Interviewer: This site on the N-terminal domain of the co-chaperone DjlA from Oscillatoriales poses a problem of mixed chemistry: helices rich in alanine and methionine lie beside charged side chains, and a nanobody has to accommodate both.

The target sequence is: MSRSSIVQKAKKGMIYWAIKACSADAEYNNQEKAAVRKMAGLMGVSEQIVEEIEAVIIEEQKLKEKRNALVYDSTVLWE

The starting nanobody is: DVQLQASGGGSVQAGGSLRLSCVASQNLSSFFTIGWYRQVPGSQRERVALILFTVALPAGSVEGRFTISRDNAKNSIYLQMNNLKPEDSAVYYCRAAGFAPYWGQGTQVTVSS

Structure prediction before any mutation:
Amino acid sequence: MSRSSIVQKAKKGMIYWAIKACSADAEYNNQEKAAVRKMAGLMGVSEQIVEEIEAVIIEEQKLKEKRNALVYDSTVLWE
Amino acid sequence: DVQLQASGGGSVQAGGSLRLSCVASQNLSSFFTIGWYRQVPGSQRERVALILFTVALPAGSVEGRFTISRDNAKNSIYLQMNNLKPEDSAVYYCRAAGFAPYWGQGTQVTVSS
């Protein structure tokens, strides 16, 4: 794996955790979306990549809600 | 791993102020997402304020009364809480994220009317 590929994965990971921080307890609003995009721009992460990460997080939330409806709850509160 | 130690909680009358501190065991400069959250028993943790890179994002629920800051030289994250209300009573947790999230153990804030 090239150095450039490793650095890009790290940057994407940081964007992922930034969005998760915004969306943990409340809907991810437009002010927060703009802040994430400012961060991504400073890091050289494209708008397309940000949108892909946002889509992943939406699917994660759907799966978490489905799991909770089936099996009471998880003791994992935050990631 | 990174350890976060939160402190500065306590009891205060409504209208009062508190300053929470969170000290990291490692350099915070690589953590581009830092924040404070709070939790009342029986409820999920609620976001209070974040810094994403250089952008401060306080939650609307605190109505501009709280200010998050960081001091990288002291490896510290702060929450200045002004004009406290009984509704602000909770355990407050600091969080820092880079490649993974880390949580502090929490500090209790109790606001009496």

What kind of evidence do we have?

Designer: Every structure is computed, and every verdict on binding is a prediction from a modelled interface, not a measurement. Numbering runs sequentially along each chain, not by an antibody scheme. Mutations are always in the nanobody, and each step is compared with the working design, the best so far.

Interviewer: What comes of Thr33→Val in CDR1 with Leu52→Phe in CDR2?

Designer: The pair is expected to hurt. Both original residues touch target Ala18, and Leu52 also meets target Ala35. The variant has no reliable pose, so the cause is unclear.

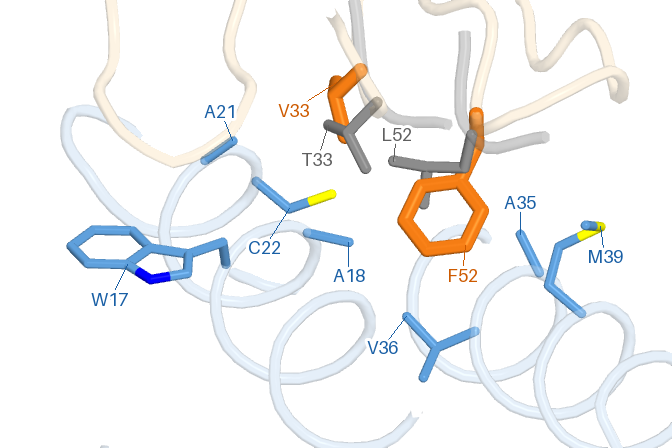
Leu52→Phe and Thr33→Val near target Ala18 and Ala35, with old side chains gray, new ones orange and target residues blue. Throughout, dashed lines are the polar contacts of just the one model drawn; some don't hold up in repeat predictions, and the text doesn't count them.

Interviewer: And Leu57→Phe in CDR2, with Ala97→Ile and Gly98→Ala in CDR3?

Designer: Predicted binding is essentially unchanged. Phe57 covers target Gln31, Glu32 and Ala35 as leucine does, Ile97 settles against target Trp17, and Ala98 only grazes target Met14. Gains and losses elsewhere may cancel. We keep the starting design.

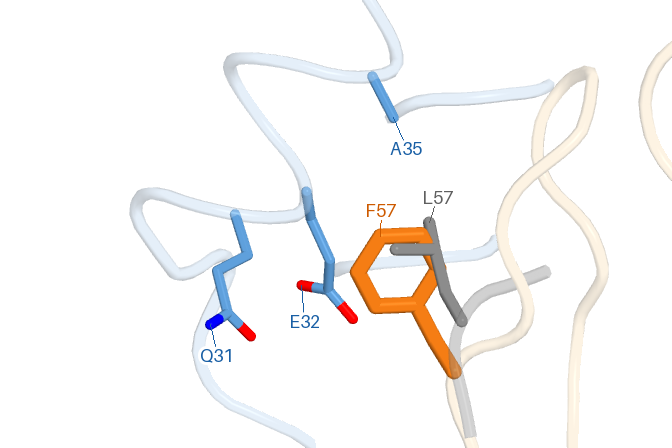
Leu57→Phe beside target Gln31, Glu32 and Ala35.

Interviewer: What about Leu50→Ala and Val55→Trp in CDR2, plus Gly98→Met?

Designer: The predicted effect is negative. Leu50 rests on target Ala21 and Cys22, and Val55 on target Ala35 and Lys38. Shrinking one while enlarging the other may spoil the fit, but no dependable pose confirms that.

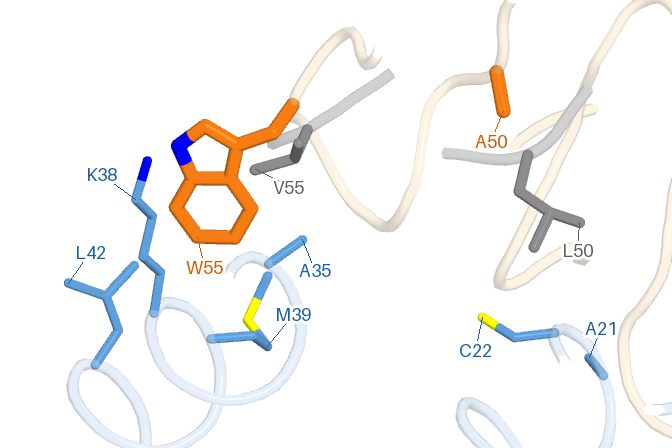
Val55→Trp and Leu50→Ala near target Ala21, Cys22, Ala35 and Lys38.

Interviewer: Suppose we take Phe32→Tyr in CDR1, with Leu52→Glu, Phe53→Asp and Gly98→Ser.

Designer: That is far less likely to bind, by the model. Phe32 lies on target Met14, Leu52 on target alanines, and Phe53 on target Met39 and Leu42. The new pose is uncertain, but burying carboxylates against such nonpolar surface is probably costly.

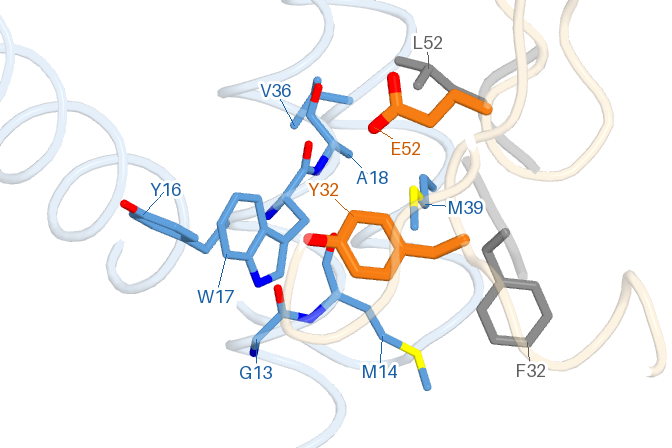
Phe32→Tyr and Leu52→Glu, overlaid on the earlier pose, near target Met14 and Ala18.

Interviewer: How do Thr33→Arg, Val55→Phe, Leu57→Lys and, in CDR3, Phe99→Leu fare?

Designer: The modelled interaction gets much weaker. Thr33 sits against target Ala18, where a long, charged arginine may not fit, and Phe99 gives up a ring that lies on target Ala10 and Met14. Without a credible pose, no single mutation can be blamed.

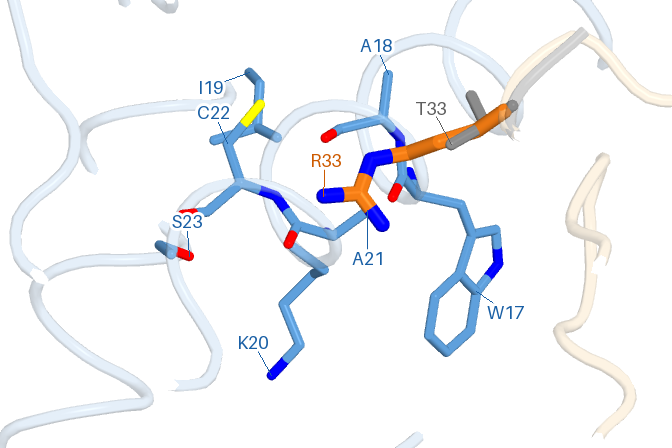
Thr33→Arg, overlaid on the earlier pose, near target Trp17, Ala18 and Ala21.

Interviewer: What happens with Thr33→Val, Leu50→Lys and Val55→Glu?

Designer: Predicted binding is improved, and this becomes the working design. The pose shifts, with Val33 on target Ala21 instead of Ala18. Lys50 trades leucine's nonpolar contacts for salt bridges to target Asp25 and Glu32 and a hydrogen bond to the target's Glu27 backbone. Glu55 keeps valine's packing and adds a salt bridge to target Lys38. Matching charges plausibly explain the gain, though the mutations share the credit.

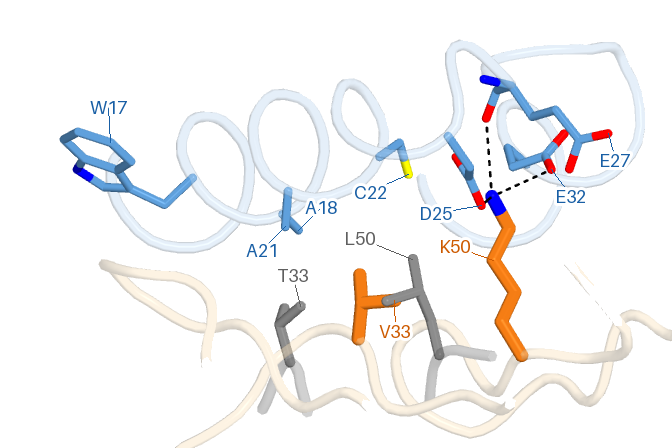
Leu50→Lys and Thr33→Val near target Ala21, Asp25, Glu27 and Glu32.

Interviewer: From there, what about Lys50→Arg, Phe53→Met and Phe99→Met?

Designer: They are expected to hurt badly. Arg50 keeps the salt bridges, and Met99 stays on target Trp17. Position 53 keeps target Ala18 but swaps Val36 and Met39 for Met14 and Met43. Losing rigid rings may matter, but the contacts don't explain so large a drop.

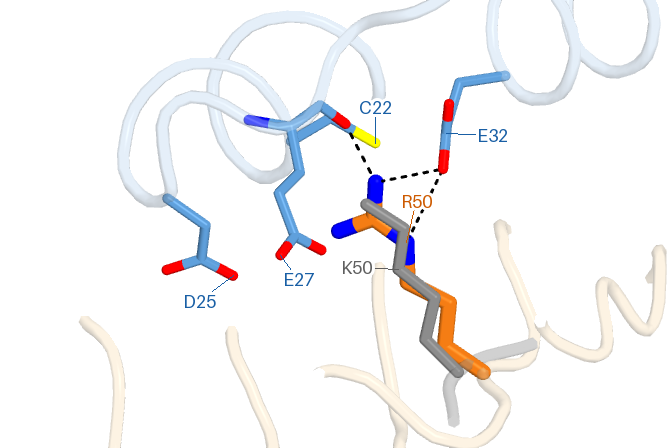
Lys50→Arg among target Cys22, Asp25, Glu27 and Glu32.

Interviewer: And Lys50→Leu with Leu57→Thr?

Designer: Predicted binding is sharply reduced, and no clear pose emerges. Leucine cannot make lysine's salt bridges, and threonine offers less surface to target Gln31 and Glu32. The starting design has Leu50 too, so the shifted pose may depend on the charge.

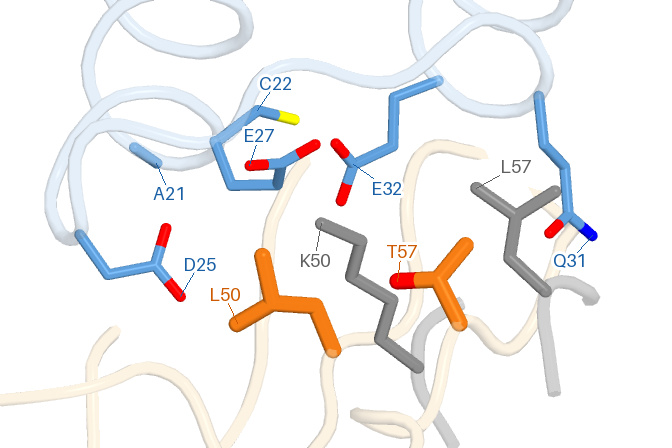
Lys50→Leu and Leu57→Thr near target Asp25, Gln31 and Glu32.

Interviewer: What of Phe53→Pro, Glu55→Asp, Leu57→Phe and, in CDR3, Arg95→Val?

Designer: The predicted effect is strongly negative, with no trustworthy pose. Proline removes the ring lying on target Ala18, Val36 and Met39 and may distort CDR2. Valine cannot reproduce Arg95's side-chain hydrogen bonding, a possible cost at the target's Ala21 backbone.

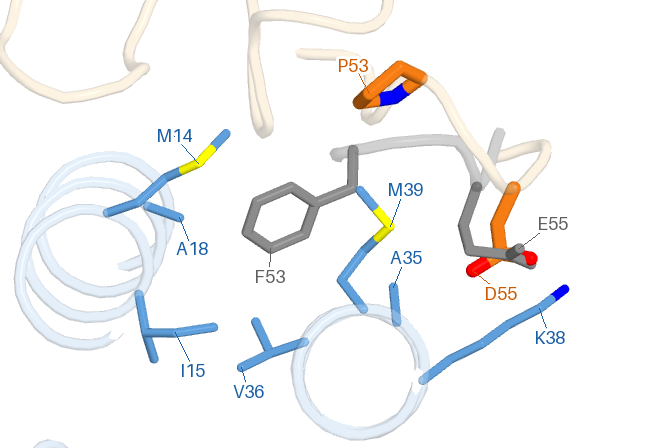
Phe53→Pro and Glu55→Asp near target Ala18, Val36, Lys38 and Met39.

Interviewer: Take Phe53→Leu, Arg95→Ser, Gly98→Tyr and Phe99→Arg.

Designer: The modelled interaction gets weaker. Leu53 keeps target Ala18 and Met39 but misses Val36, and Ser95 loses the hydrogen bond to target Ala21. Tyr98 only brushes the surface, while Arg99 stays on target Trp17. The added bulk apparently doesn't repay the losses.

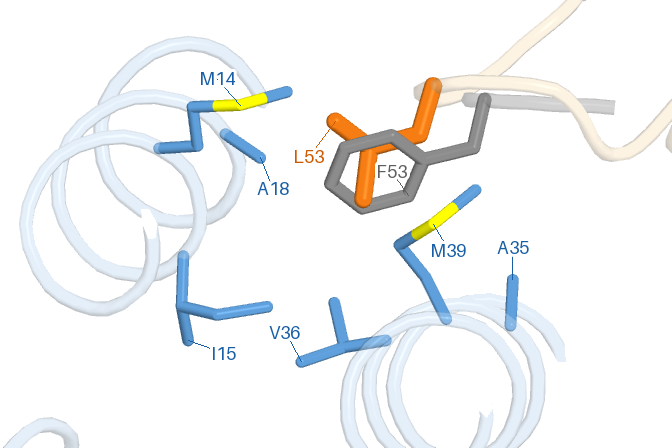
Phe53→Leu near target Ala18, Val36 and Met39.

Interviewer: What do Leu57→Ile and Phe99→Tyr do?

Designer: They are expected to help, and both enter the working design. Position 57 still meets target Gln31 and Glu32, and position 99 still lies on target Trp17. With the partners unchanged, the contacts don't reveal why.

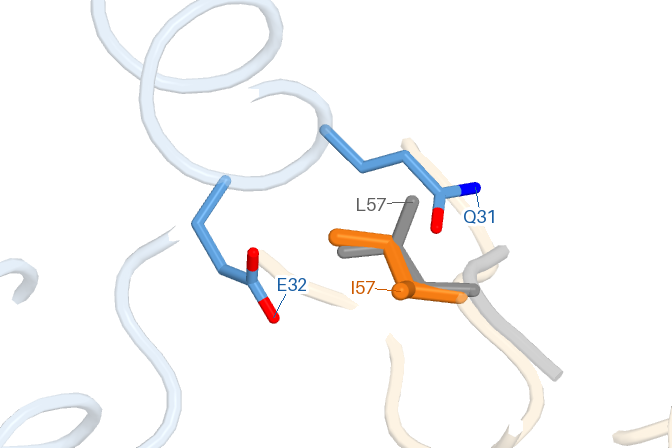
Leu57→Ile beside target Gln31 and Glu32.

Interviewer: How about Lys50→Arg, Arg95→Leu and Ala97→Pro?

Designer: By the model, binding becomes much less likely. Arg50 keeps the salt bridges, but its backbone hydrogen bond moves from target Glu27 to Cys22. Leu95 loses arginine's light touch on the target, while Pro97 settles on target Ala21. Arginine's broader tip may suit the acidic patch less well, though proline could also disturb CDR3.

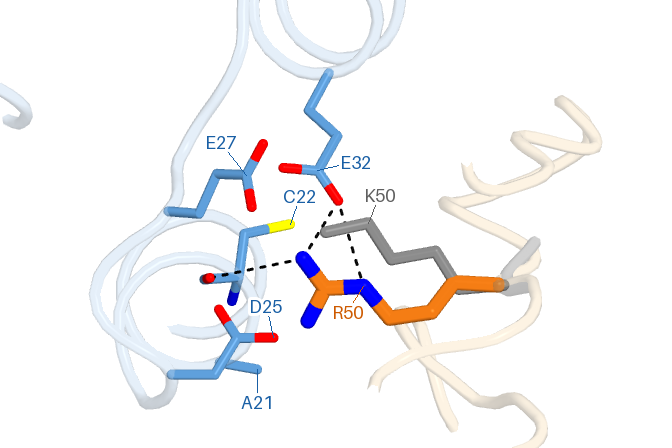
Lys50→Arg near target Cys22, Asp25, Glu27 and Glu32.

Interviewer: And Phe53→Lys, Ile57→Pro and Ala97→Gly?

Designer: Predicted binding is greatly reduced, and the model cannot place the nanobody reliably. Phe53 occupies a greasy patch including target Met14, Ile15, Val36 and Met39, probably a poor home for a charge. Proline also replaces the side chain resting on target Gln31 and Glu32.

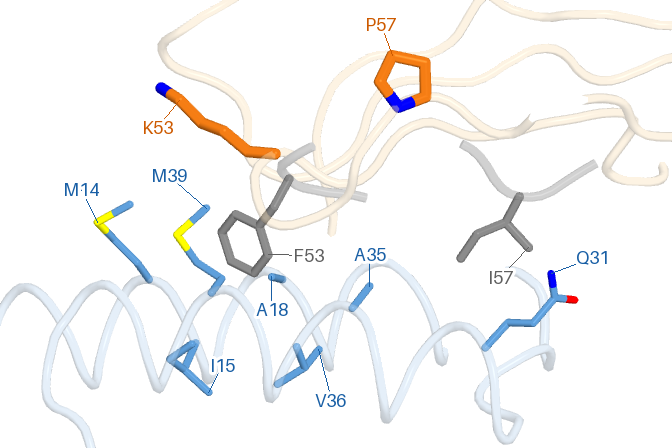
Phe53→Lys and Ile57→Pro, overlaid on the earlier pose, near target Gln31, Val36 and Met39.

Interviewer: What follows from Ile34→Leu in CDR1, Leu52→Phe and Ala56→Pro in CDR2, and Pro101→Asp in CDR3?

Designer: The predicted effect is positive, so all four are carried forward. Phe52 keeps leucine's contacts with target Cys22, Glu32 and Ala35 and extends to Ala18 and Val36, suggesting better-filled space between the helices. The other three make no steady contact before or after, but could shape the loops. Phe52 also appears in the unfavorable first step, so its value likely depends on its surroundings.

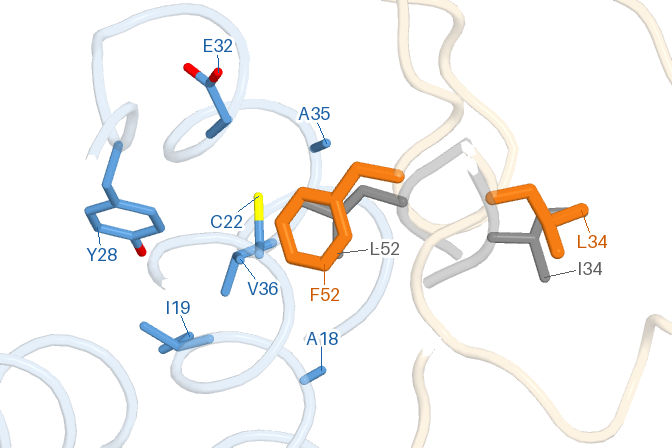
Leu52→Phe and Ile34→Leu near target Ala18, Cys22, Ala35 and Val36.

Interviewer: What about Val33→Tyr, Lys50→Leu and Phe52→Tyr?

Designer: These are expected to hurt considerably, and the pose is unresolved. Leucine removes the charge facing target Asp25 and Glu32. Tyr33 may crowd target Ala21 and Cys22, and Tyr52 may bury an unpaired hydroxyl.

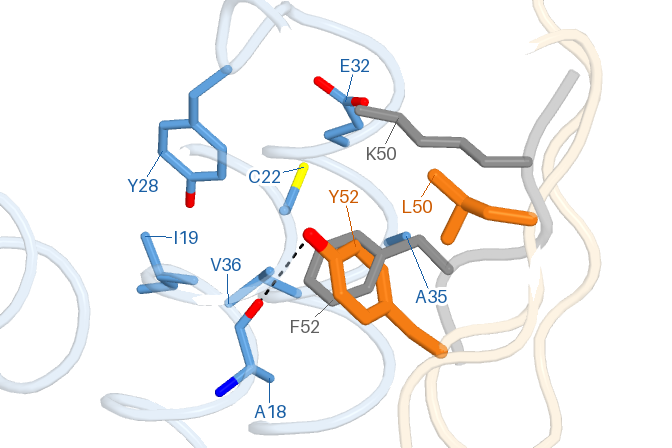
Phe52→Tyr and Lys50→Leu near target Ala18, Cys22, Glu32 and Val36.

Interviewer: And Val33→Phe with Arg95→Tyr?

Designer: The modelled interaction gets far weaker. Phe33 reaches only valine's partners, target Ala21 and Cys22, and Tyr95 loses the hydrogen bond to the target's Ala21 backbone. Lys50 also lets go of target Asp25 and the Cys22 backbone, so the rings may be displacing their neighbors.

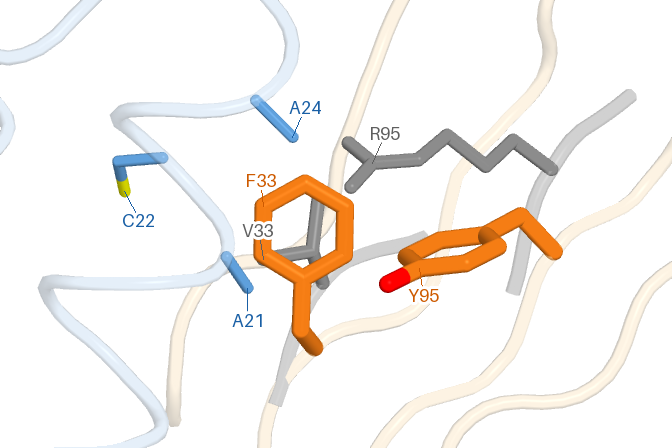
Val33→Phe and Arg95→Tyr near target Ala21, Cys22 and Ala24.

Interviewer: How do Phe53→Leu and Glu55→Asp fare?

Designer: Predicted binding is about the same, so the working design stands. Leu53 keeps target Met39 and trades Ala18 and Val36 for Ala35, while Asp55 preserves the salt bridge to target Lys38. Conserving the chemistry seems sufficient here.

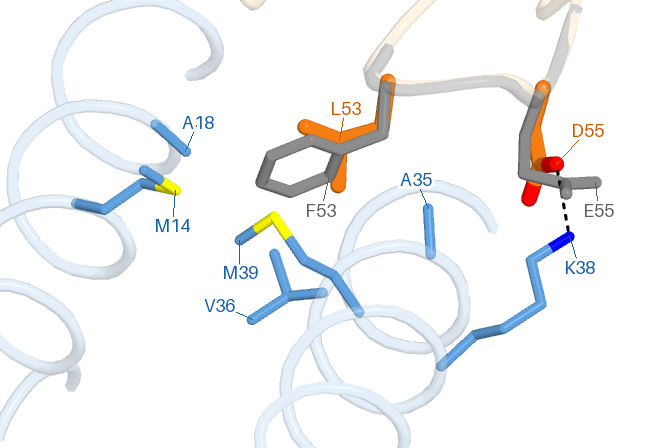
Phe53→Leu and Glu55→Asp near target Ala35, Lys38 and Met39.

Interviewer: Which design is best overall?

Designer: The one carrying Thr33→Val, Ile34→Leu, Leu50→Lys, Leu52→Phe, Val55→Glu, Ala56→Pro, Leu57→Ile, Phe99→Tyr and Pro101→Asp. Its predicted binding is much stronger than the start's, with a confidently modelled interface.

Its sequence is: DVQLQASGGGSVQAGGSLRLSCVASQNLSSFFVLGWYRQVPGSQRERVAKIFFTEPIPAGSVEGRFTISRDNAKNSIYLQMNNLKPEDSAVYYCRAAGYADYWGQGTQVTVSS

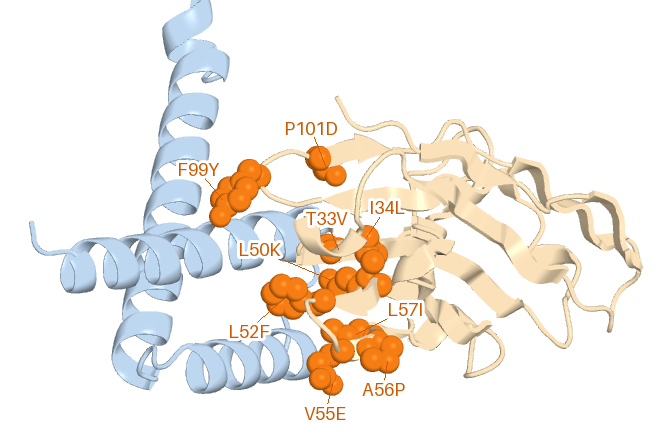
The final complex, with the target pale blue, the nanobody pale orange and side chains that differ from the start as orange spheres.

Interviewer: So what does this target want from a binder?

Designer: The predictions favor a nonpolar center bordered by matched charges. Nanobody Phe52 and Phe53 cover the patch around target Ala18, Val36 and Met39, with leucine tolerated at 53. Phe32 and Tyr99 put rings on target Trp17, compact Val33 fits against target Ala21 and Cys22, and Ile57 rests on target Gln31 and Glu32.

At the border, Lys50 pairs with target Asp25 and Glu32, supported by framework Arg47 and Tyr37 at Asp25. An acid at 55 meets target Lys38, and Arg95 hydrogen-bonds to the target's Ala21 backbone.

The predictions disfavor bulk at 33, charge at 52 or 53, proline at 53 or 57, and replacing Lys50 or Arg95. Because every step combines mutations, these preferences remain inferences.